Changing a nanobody against a Myxococcota DOT1 domain-containing protein

An aspartate in a surface loop, followed directly by a phenylalanine and a glutamate, is the landmark of this site. The target is a DOT1 domain-containing protein from Myxococcota, and the binder is a 114-residue nanobody. All structures and binding effects described here come from computer prediction, with no measurement at the bench.

Target sequence: MDGKPVASAPGSRPGSPERPPADDSLQLRVRRARADIESGALRGDALLQFLLSVPTSERDGWVDALLGFDEPPPDIEDLPRGAVPYLPCGVDEILAMVAEVPLRRDDTFVDLGSGLGRVAILAHLLSGARAQGVEIQEPLVHRARACCAELALPLVSFVHANAADIELDGSVFFLYSPFNGEMLSAVLRRLEDVARRRPIVVCAVDFELHGVPWLRERKTPKVSLTLYDSCVPGVPLR

Starting nanobody: QVQLVETGGGLVQPGGSLRLSCTASGFSFRKNMFTWYRQAPGKQRELVAVIASKDGRTNYTDSVRGRFTISRDNTKNMVYLQMNSLKPEDTAVYYCNVNYESSWGQGTQVTVSS

Predicted complex (target, then binder):
Amino acid sequence: MDGKPVASAPGSRPGSPERPPADDSLQLRVRRARADIESGALRGDALLQFLLSVPTSERDGWVDALLGFDEPPPDIEDLPRGAVPYLPCGVDEILAMVAEVPLRRDDTFVDLGSGLGRVAILAHLLSGARAQGVEIQEPLVHRARACCAELALPLVSFVHANAADIELDGSVFFLYSPFNGEMLSAVLRRLEDVARRRPIVVCAVDFELHGVPWLRERKTPKVSLTLYDSCVPGVPLR
Amino acid sequence: QVQLVETGGGLVQPGGSLRLSCTASGFSFRKNMFTWYRQAPGKQRELVAVIASKDGRTNYTDSVRGRFTISRDNTKNMVYLQMNSLKPEDTAVYYCNVNYESSWGQGTQVTVSS
Repeated sequence: MDGKPVASAPGSRPGSPERPPADDSLQLRVRRARADIESGALRGDALLQFLLSVPTSERDGWVDALLGFDEPPPDIEDLPRGAVPYLPCGVDEILAMVAEVPLRRDDTFVDLGSGLGRVAILAHLLSGARAQGVEIQEPLVHRARACCAELALPLVSFVHANAADIELDGSVFFLYSPFNGEMLSAVLRRLEDVARRRPIVVCAVDFELHGVPWLRERKTPKVSLTLYDSCVPGVPLR
Repeated sequence: QVQLVETGGGLVQPGGSLRLSCTASGFSFRKNMFTWYRQAPGKQRELVAVIASKDGRTNYTDSVRGRFTISRDNTKNMVYLQMNSLKPEDTAVYYCNVNYESSWGQGTQVTVSS
């Protein structure tokens, strides 16, 4: 769901024993999936196949229920210039990003403007890569950290910061509806510094980068997702 | 040449409705998220509503939620803001922009006055 909570229909259900039949309630299936994530059983390809088994129109709501993000956060009144109201990246774009990069276990994934953390958490769960979210809204960072604690995800972290103002380090960087003007330019300058030390991939959803001479566009089958491979003289390709 | 042209503003009484339009050209319309902003006199420009590029997913600032509706027409390269139950505090110049504001149009004035 696009950040709005999914309300359950009224009515009580007795506690269900564990059963193989398909028609378990959403709450029971979510509890099982959360336990399997915590234990490590629902990761990588197993998680991918699970998500693919959910109809496309229901995946965003399923993931929000799974992560405990059923209720969207309120907007802060004084968002920085260039920030947008909370609108999480779609699960299908995240699945495509993980596949098309491809995101590998030895990557360090950084989500610039991470919100409640859907992208960073799923990127880690699907790939095994260490993941970090950078988010300017402190209440969102707190909720993302709580989710990671509940699911036992020590390789996923969140930093309360303006991405334009901090040192960045990683191998794959994700931008979804990010900053504008000066903020985006400042972030790109910092990413160029990283690219001069190692090859990186920049992932863009719902926008395109133009006029960035150290990036080379790589199209994907998903129209909303564009990848950019760094191309800096003297630095090996990824 | 990115061009964003806002129209549809005007003077309306409290409780009235207006529909703003944004015509977009010079870029890949369907790859881009669109955002409506507004700026009241003496105040900073604030976010109003956002619509994603592909699935039409939307969000709103709390002060307009339930009253305003953002929509898009990918065949006409148009973005809309339907504004209902207008209040004097909605008085502002309204601007449309693609996923971030590298440049701004002139905007369209909305005035809500009894």

Numbering runs sequentially along each chain rather than by an antibody scheme. That aspartate is the target's D206. At the start, the binder's K31 and M33 in CDR1 form backbone-to-backbone hydrogen bonds with target F207 and D206, respectively, and S53 in CDR2 also bonds to D206. Binder L47, V50, R57 and N59 lie along a second target loop, from V84 to P88.

Every change is made in the binder, and each design is compared with the parent sequence, meaning the best one up to that point.

1. N32Y in CDR1, with A52S and S53A in CDR2, improves predicted binding. N32 only grazes target D206 and F207, whereas the tyrosine rests against F207 and E208 and hydrogen-bonds to H210. A53 gives up the serine hydroxyl but sits against D206 and bonds to it through the backbone, while position 52 stays in marginal contact. An aromatic ring beside a target phenylalanine is a plausible source of the gain, though the changes are not separated here. All three are carried forward.

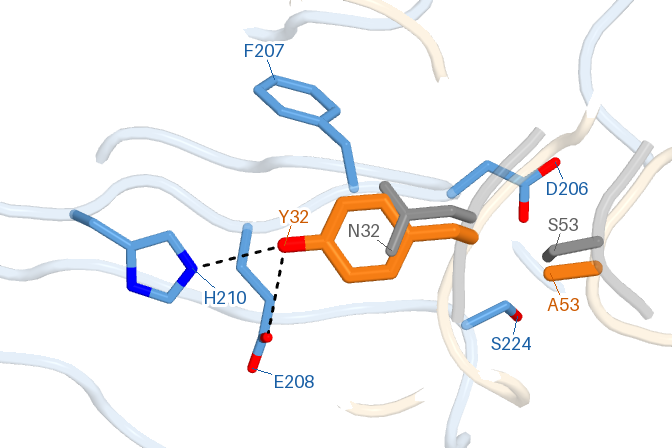
N32Y and S53A near target D206, F207, E208 and H210, with old side chains in gray, new ones in orange and target residues in blue. Dashes in these pictures mark polar contacts in a single prediction; only those that persist from model to model count as bonds in the text.

2. With R30T in CDR1, the predicted effect is strongly negative. The arginine merely brushes target V223, and the threonine has no stable contact. Elsewhere, binder Y32 comes away from E208, K31 ends up near the like-charged target K219, and Y100 picks up P178. The small local loss does not explain such a drop, so R30 may help to position CDR1. The arginine stays.

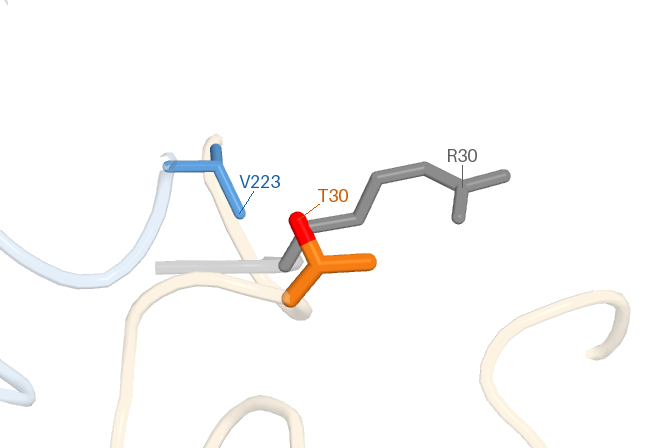
R30T beside target V223.

3. Y32H leaves predicted binding essentially unchanged. The histidine lies against target F207 and E208 as the tyrosine does, but lacks the hydrogen bond to H210. This suggests that the ring contact matters more than that bond. The parent sequence keeps Y32.

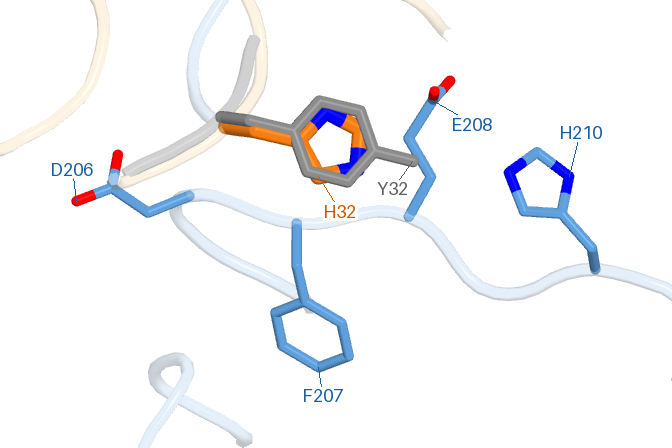
Y32H with target D206, F207, E208 and H210.

4. Combining K31F and Y32S in CDR1 with A53R in CDR2 greatly reduces predicted binding. The model cannot place this nanobody reliably, so only the old contacts can guide us. Phenylalanine cannot make K31's salt bridge to target E208, serine lacks the ring that meets F207, and arginine may be too large where A53 sits against D206. Any of these could be responsible, and none is kept.

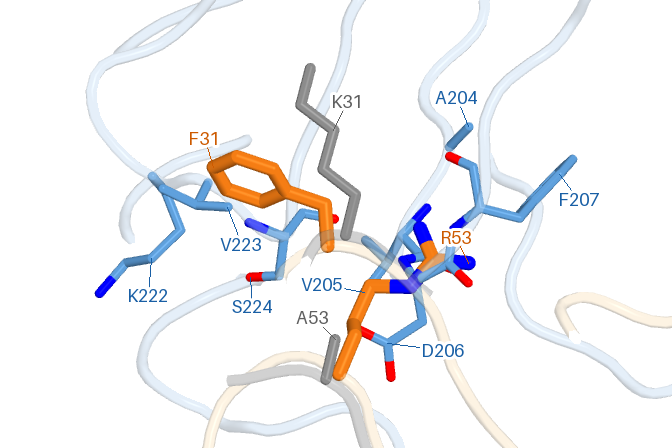
K31F and A53R laid onto the parent's pose, near target D206, F207, K222 and V223.

5. Y32K and M33L in CDR1 come with Y100R in CDR3, and predicted binding is sharply reduced. No dependable pose emerges. In the parent sequence, Y100 touches target F179, L184 and F207 and bonds to the S177 backbone, while M33 lies against Y176 and D206. Replacing both tyrosines around F207 with flexible, charged side chains could be the problem, but the leucine's share cannot be told apart. The design is dropped.

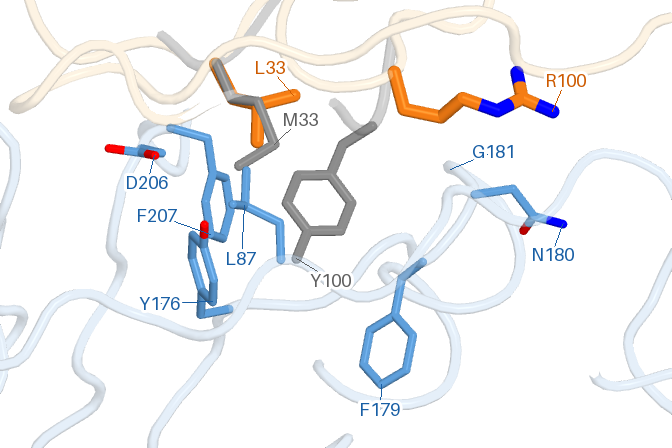
Y100R and M33L overlaid on the parent's pose, among target Y176, F179, D206 and F207.

6. For T35F at the end of CDR1, plus T58I and N59L in CDR2, the predicted effect is about neutral. F35 turns a slight touch on target V84 into real packing, and I58 remains on the fringe of L87. L59 keeps P85 but cannot make the asparagine's hydrogen bond to the Y86 backbone. Binder M33 gains L87, while L47 loses V84 and V50 loses L87. The added hydrophobic bulk seems mostly to redistribute contacts along this loop, and the parent sequence stands.

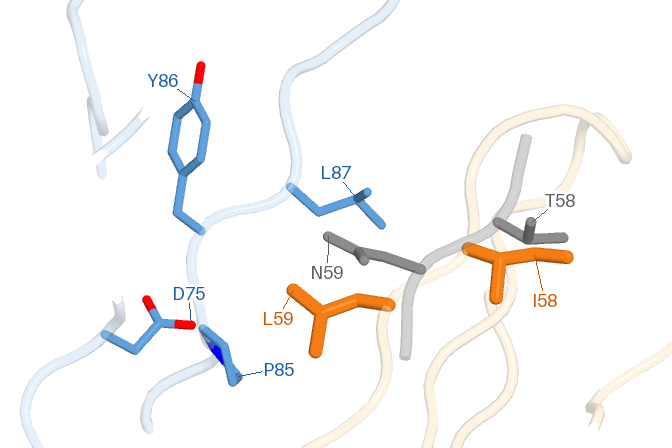
N59L and T58I along target P85, Y86 and L87.

7. The predicted effect of D55G in CDR2 is positive. The aspartate sits near the target's D60, an acid beside an acid, and the glycine makes no lasting contact. Its neighbours gain salt bridges, binder K54 with target E93 and binder R57 with D60. M33 also reaches L87, although L47 leaves V84. Removing the repulsion probably lets CDR2 settle against this acidic patch, and glycine's flexibility may help. This design becomes the parent sequence.

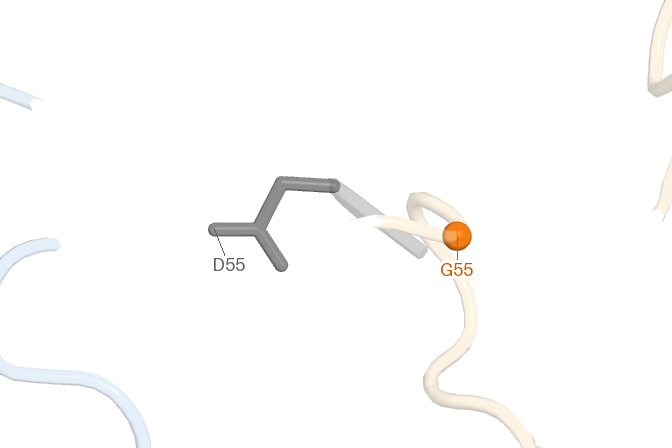
D55G, with no target residue near enough to be drawn.

8. Predicted binding is about unchanged by Y100F in CDR3. The tyrosine bonds to the target's S177 backbone and contacts F179, N180, L184 and F207, whereas the phenylalanine retains only L184. Since the loss costs so little, these contacts are probably secondary. Y100 is retained.

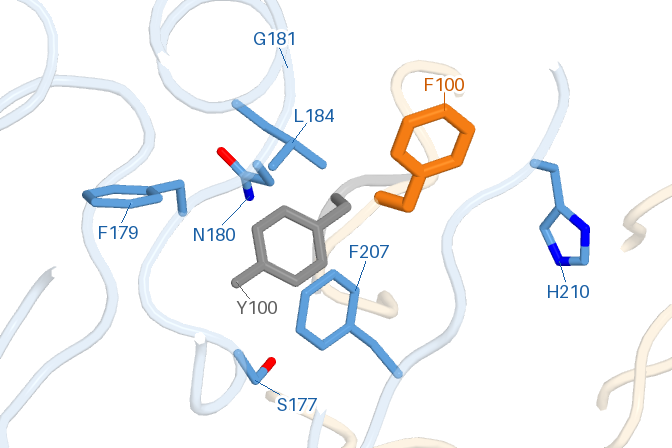
Y100F among target S177, F179, N180, L184 and F207.

9. S52A restores the starting residue in CDR2, and predicted binding is effectively unchanged. Both small side chains skim target L87 and D206, with alanine also near Y176, and binder Y100 loses F179. The hydroxyl appears dispensable, which hints that the gain in design 1 comes from positions 32 or 53. The parent sequence keeps its serine.

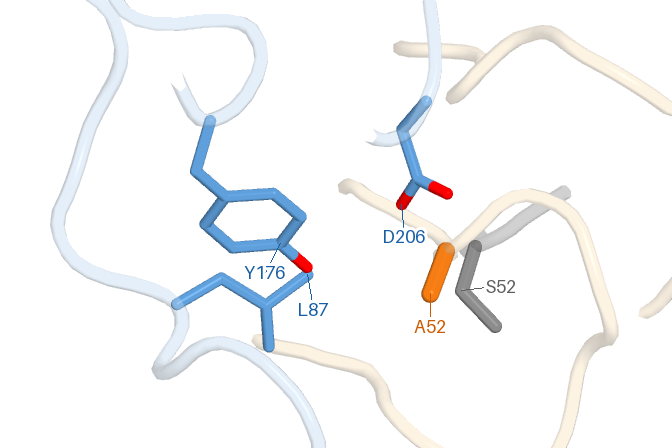
S52A next to target L87, Y176 and D206.

10. M33K in CDR1, with I51W and N59M in CDR2, has a large negative predicted effect. The resulting pose is too uncertain to read. In the current parent sequence, M33 lies among target L87, Y176 and D206, while I51 and N59 only skim L87. Lysine might pay a price for entering partly hydrophobic surroundings despite the nearby acid, or tryptophan might distort CDR2. These remain guesses, and the changes are discarded.

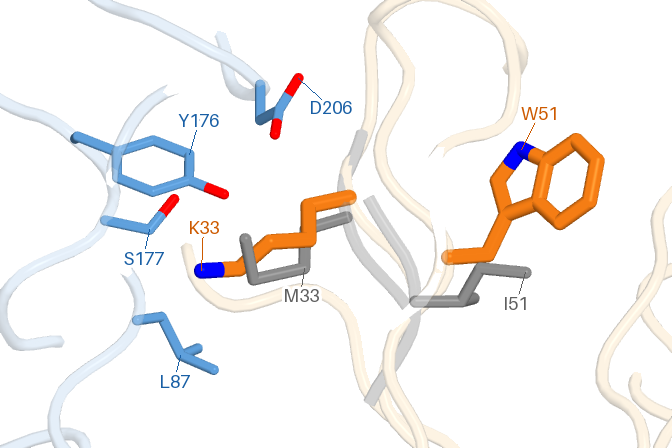
M33K and I51W near target L87, Y176, S177 and D206.

11. A53L, R57K and N59G are all in CDR2, and together they reduce predicted binding heavily. The model finds no trustworthy arrangement. R57 had formed salt bridges with target D60 and E93 while resting on G90, and lysine keeps the charge but has less reach and fewer hydrogen-bond donors. Leucine may crowd D206, as suspected for arginine at position 53, and G59 may loosen the backbone. No single cause is isolated, and nothing carries forward.

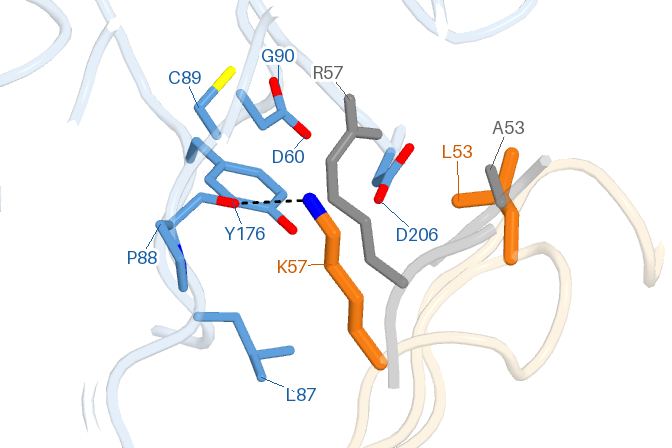
R57K and A53L with target D60, G90, Y176 and D206.

12. With Y32R in CDR1 and S52R and K54V in CDR2, predicted binding is much reduced. R52 looks attractive, contacting target L87 and Y176 and forming salt bridges with E93 and D206. However, R32 keeps only F207, losing the tyrosine's bonds to E208 and H210, and V54 trades the E93 salt bridge for contact with S224. Binder R57 loses G90 and E93 and approaches the target's positive R118. The new arginine at 52 may be displacing R57, so extra salt bridges need not mean a net gain. The parent sequence is kept.

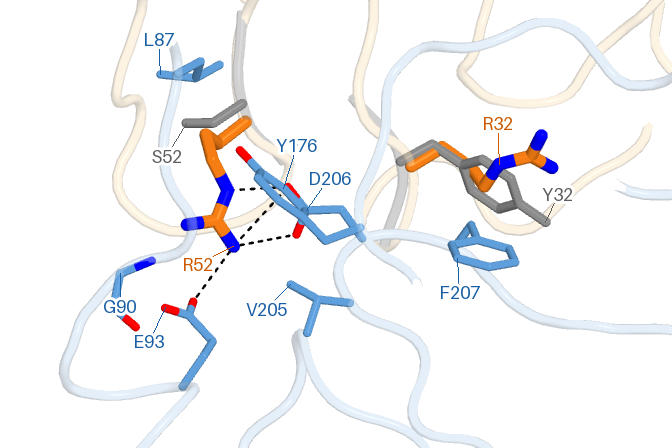
S52R and Y32R among target L87, E93, Y176, D206 and F207.

13. S28M and M33F in CDR1, together with Y100W in CDR3, give a strongly negative predicted effect. M28 loses the serine's faint contact with target E208. F33 still holds D206, backbone bond included, but leaves L87 and Y176, and W100 moves from the S177 to L184 region and F207 over to H210. Binder R57 again loses E93 and nears R118. The larger rings may shift the nanobody enough to upset that pairing, although no one change can be blamed. This design is set aside.

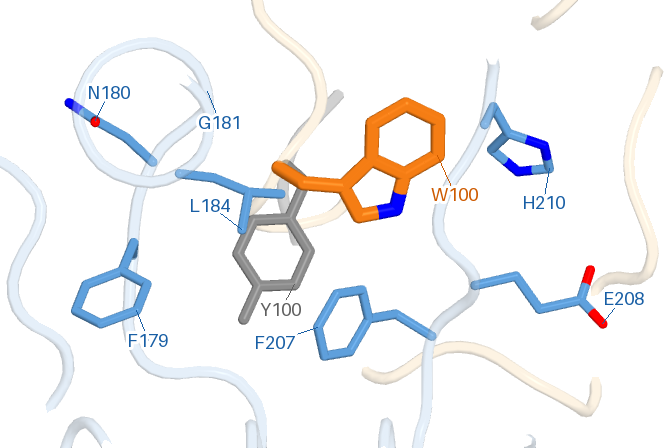
Y100W near target F179, L184, F207 and H210.

14. M33L in CDR1, K54S in CDR2 and S102D in CDR3 together improve predicted binding. The pose shifts, with L33 keeping its packing and backbone bond to target D206 while releasing L87 and Y176. S54 gives up the E93 salt bridge but also removes a positive charge near target K222, and position 102 has no stable contact before or after. Binder R57 exchanges D60 for a salt bridge with D206, K31 bonds to T226, N59 meets P85, and Y100 leaves F179 and L184. The gain may come from this reseating, with the credit undivided. It also shows that M33L, part of design 5, is acceptable in other company. All three changes are kept.

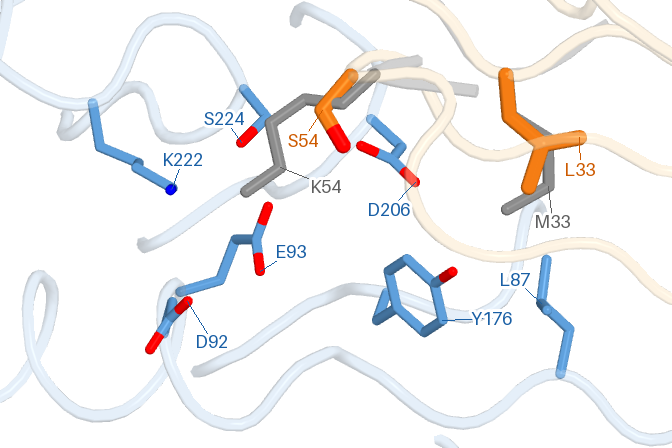
M33L and K54S near target L87, E93, Y176, D206 and K222.

Design 14 is the best overall, carrying N32Y, M33L, A52S, S53A, K54S, D55G and S102D. Its predicted binding is greatly improved over the start, and the model is confident in its interface.

Final nanobody: QVQLVETGGGLVQPGGSLRLSCTASGFSFRKYLFTWYRQAPGKQRELVAVISASGGRTNYTDSVRGRFTISRDNTKNMVYLQMNSLKPEDTAVYYCNVNYEDSWGQGTQVTVSS

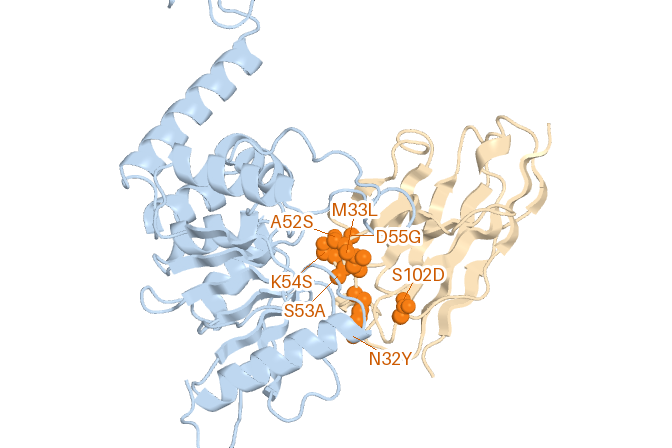
The whole final complex, with the target in pale blue, the binder in pale orange and side chains that differ from the start as orange spheres.

The predictions favor a binder that grips the target loop from D206 to H210, with backbone bonds from positions 31, 33 and 53. In the best design, K31 pairs with target E208 and E217, and R30 rests on V223. Position 32 does well with a ring against F207, either tyrosine or histidine. Position 33 accommodates leucine or methionine, and position 53 a small residue. R57 pairs with the target acids E93 and D206, while L47, V50 and N59 cover P85 to L87. There is some latitude at 52 (serine or alanine) and at 100 (tyrosine or phenylalanine).

The clearest things to avoid, according to the predictions, are threonine in place of R30 and aspartate at 55, near target D60. Bulky residues at 51 to 53, loss of the ring at 32, and lysine or phenylalanine at 33 also accompany large predicted losses, but only in combination with other changes, so those warnings are less certain.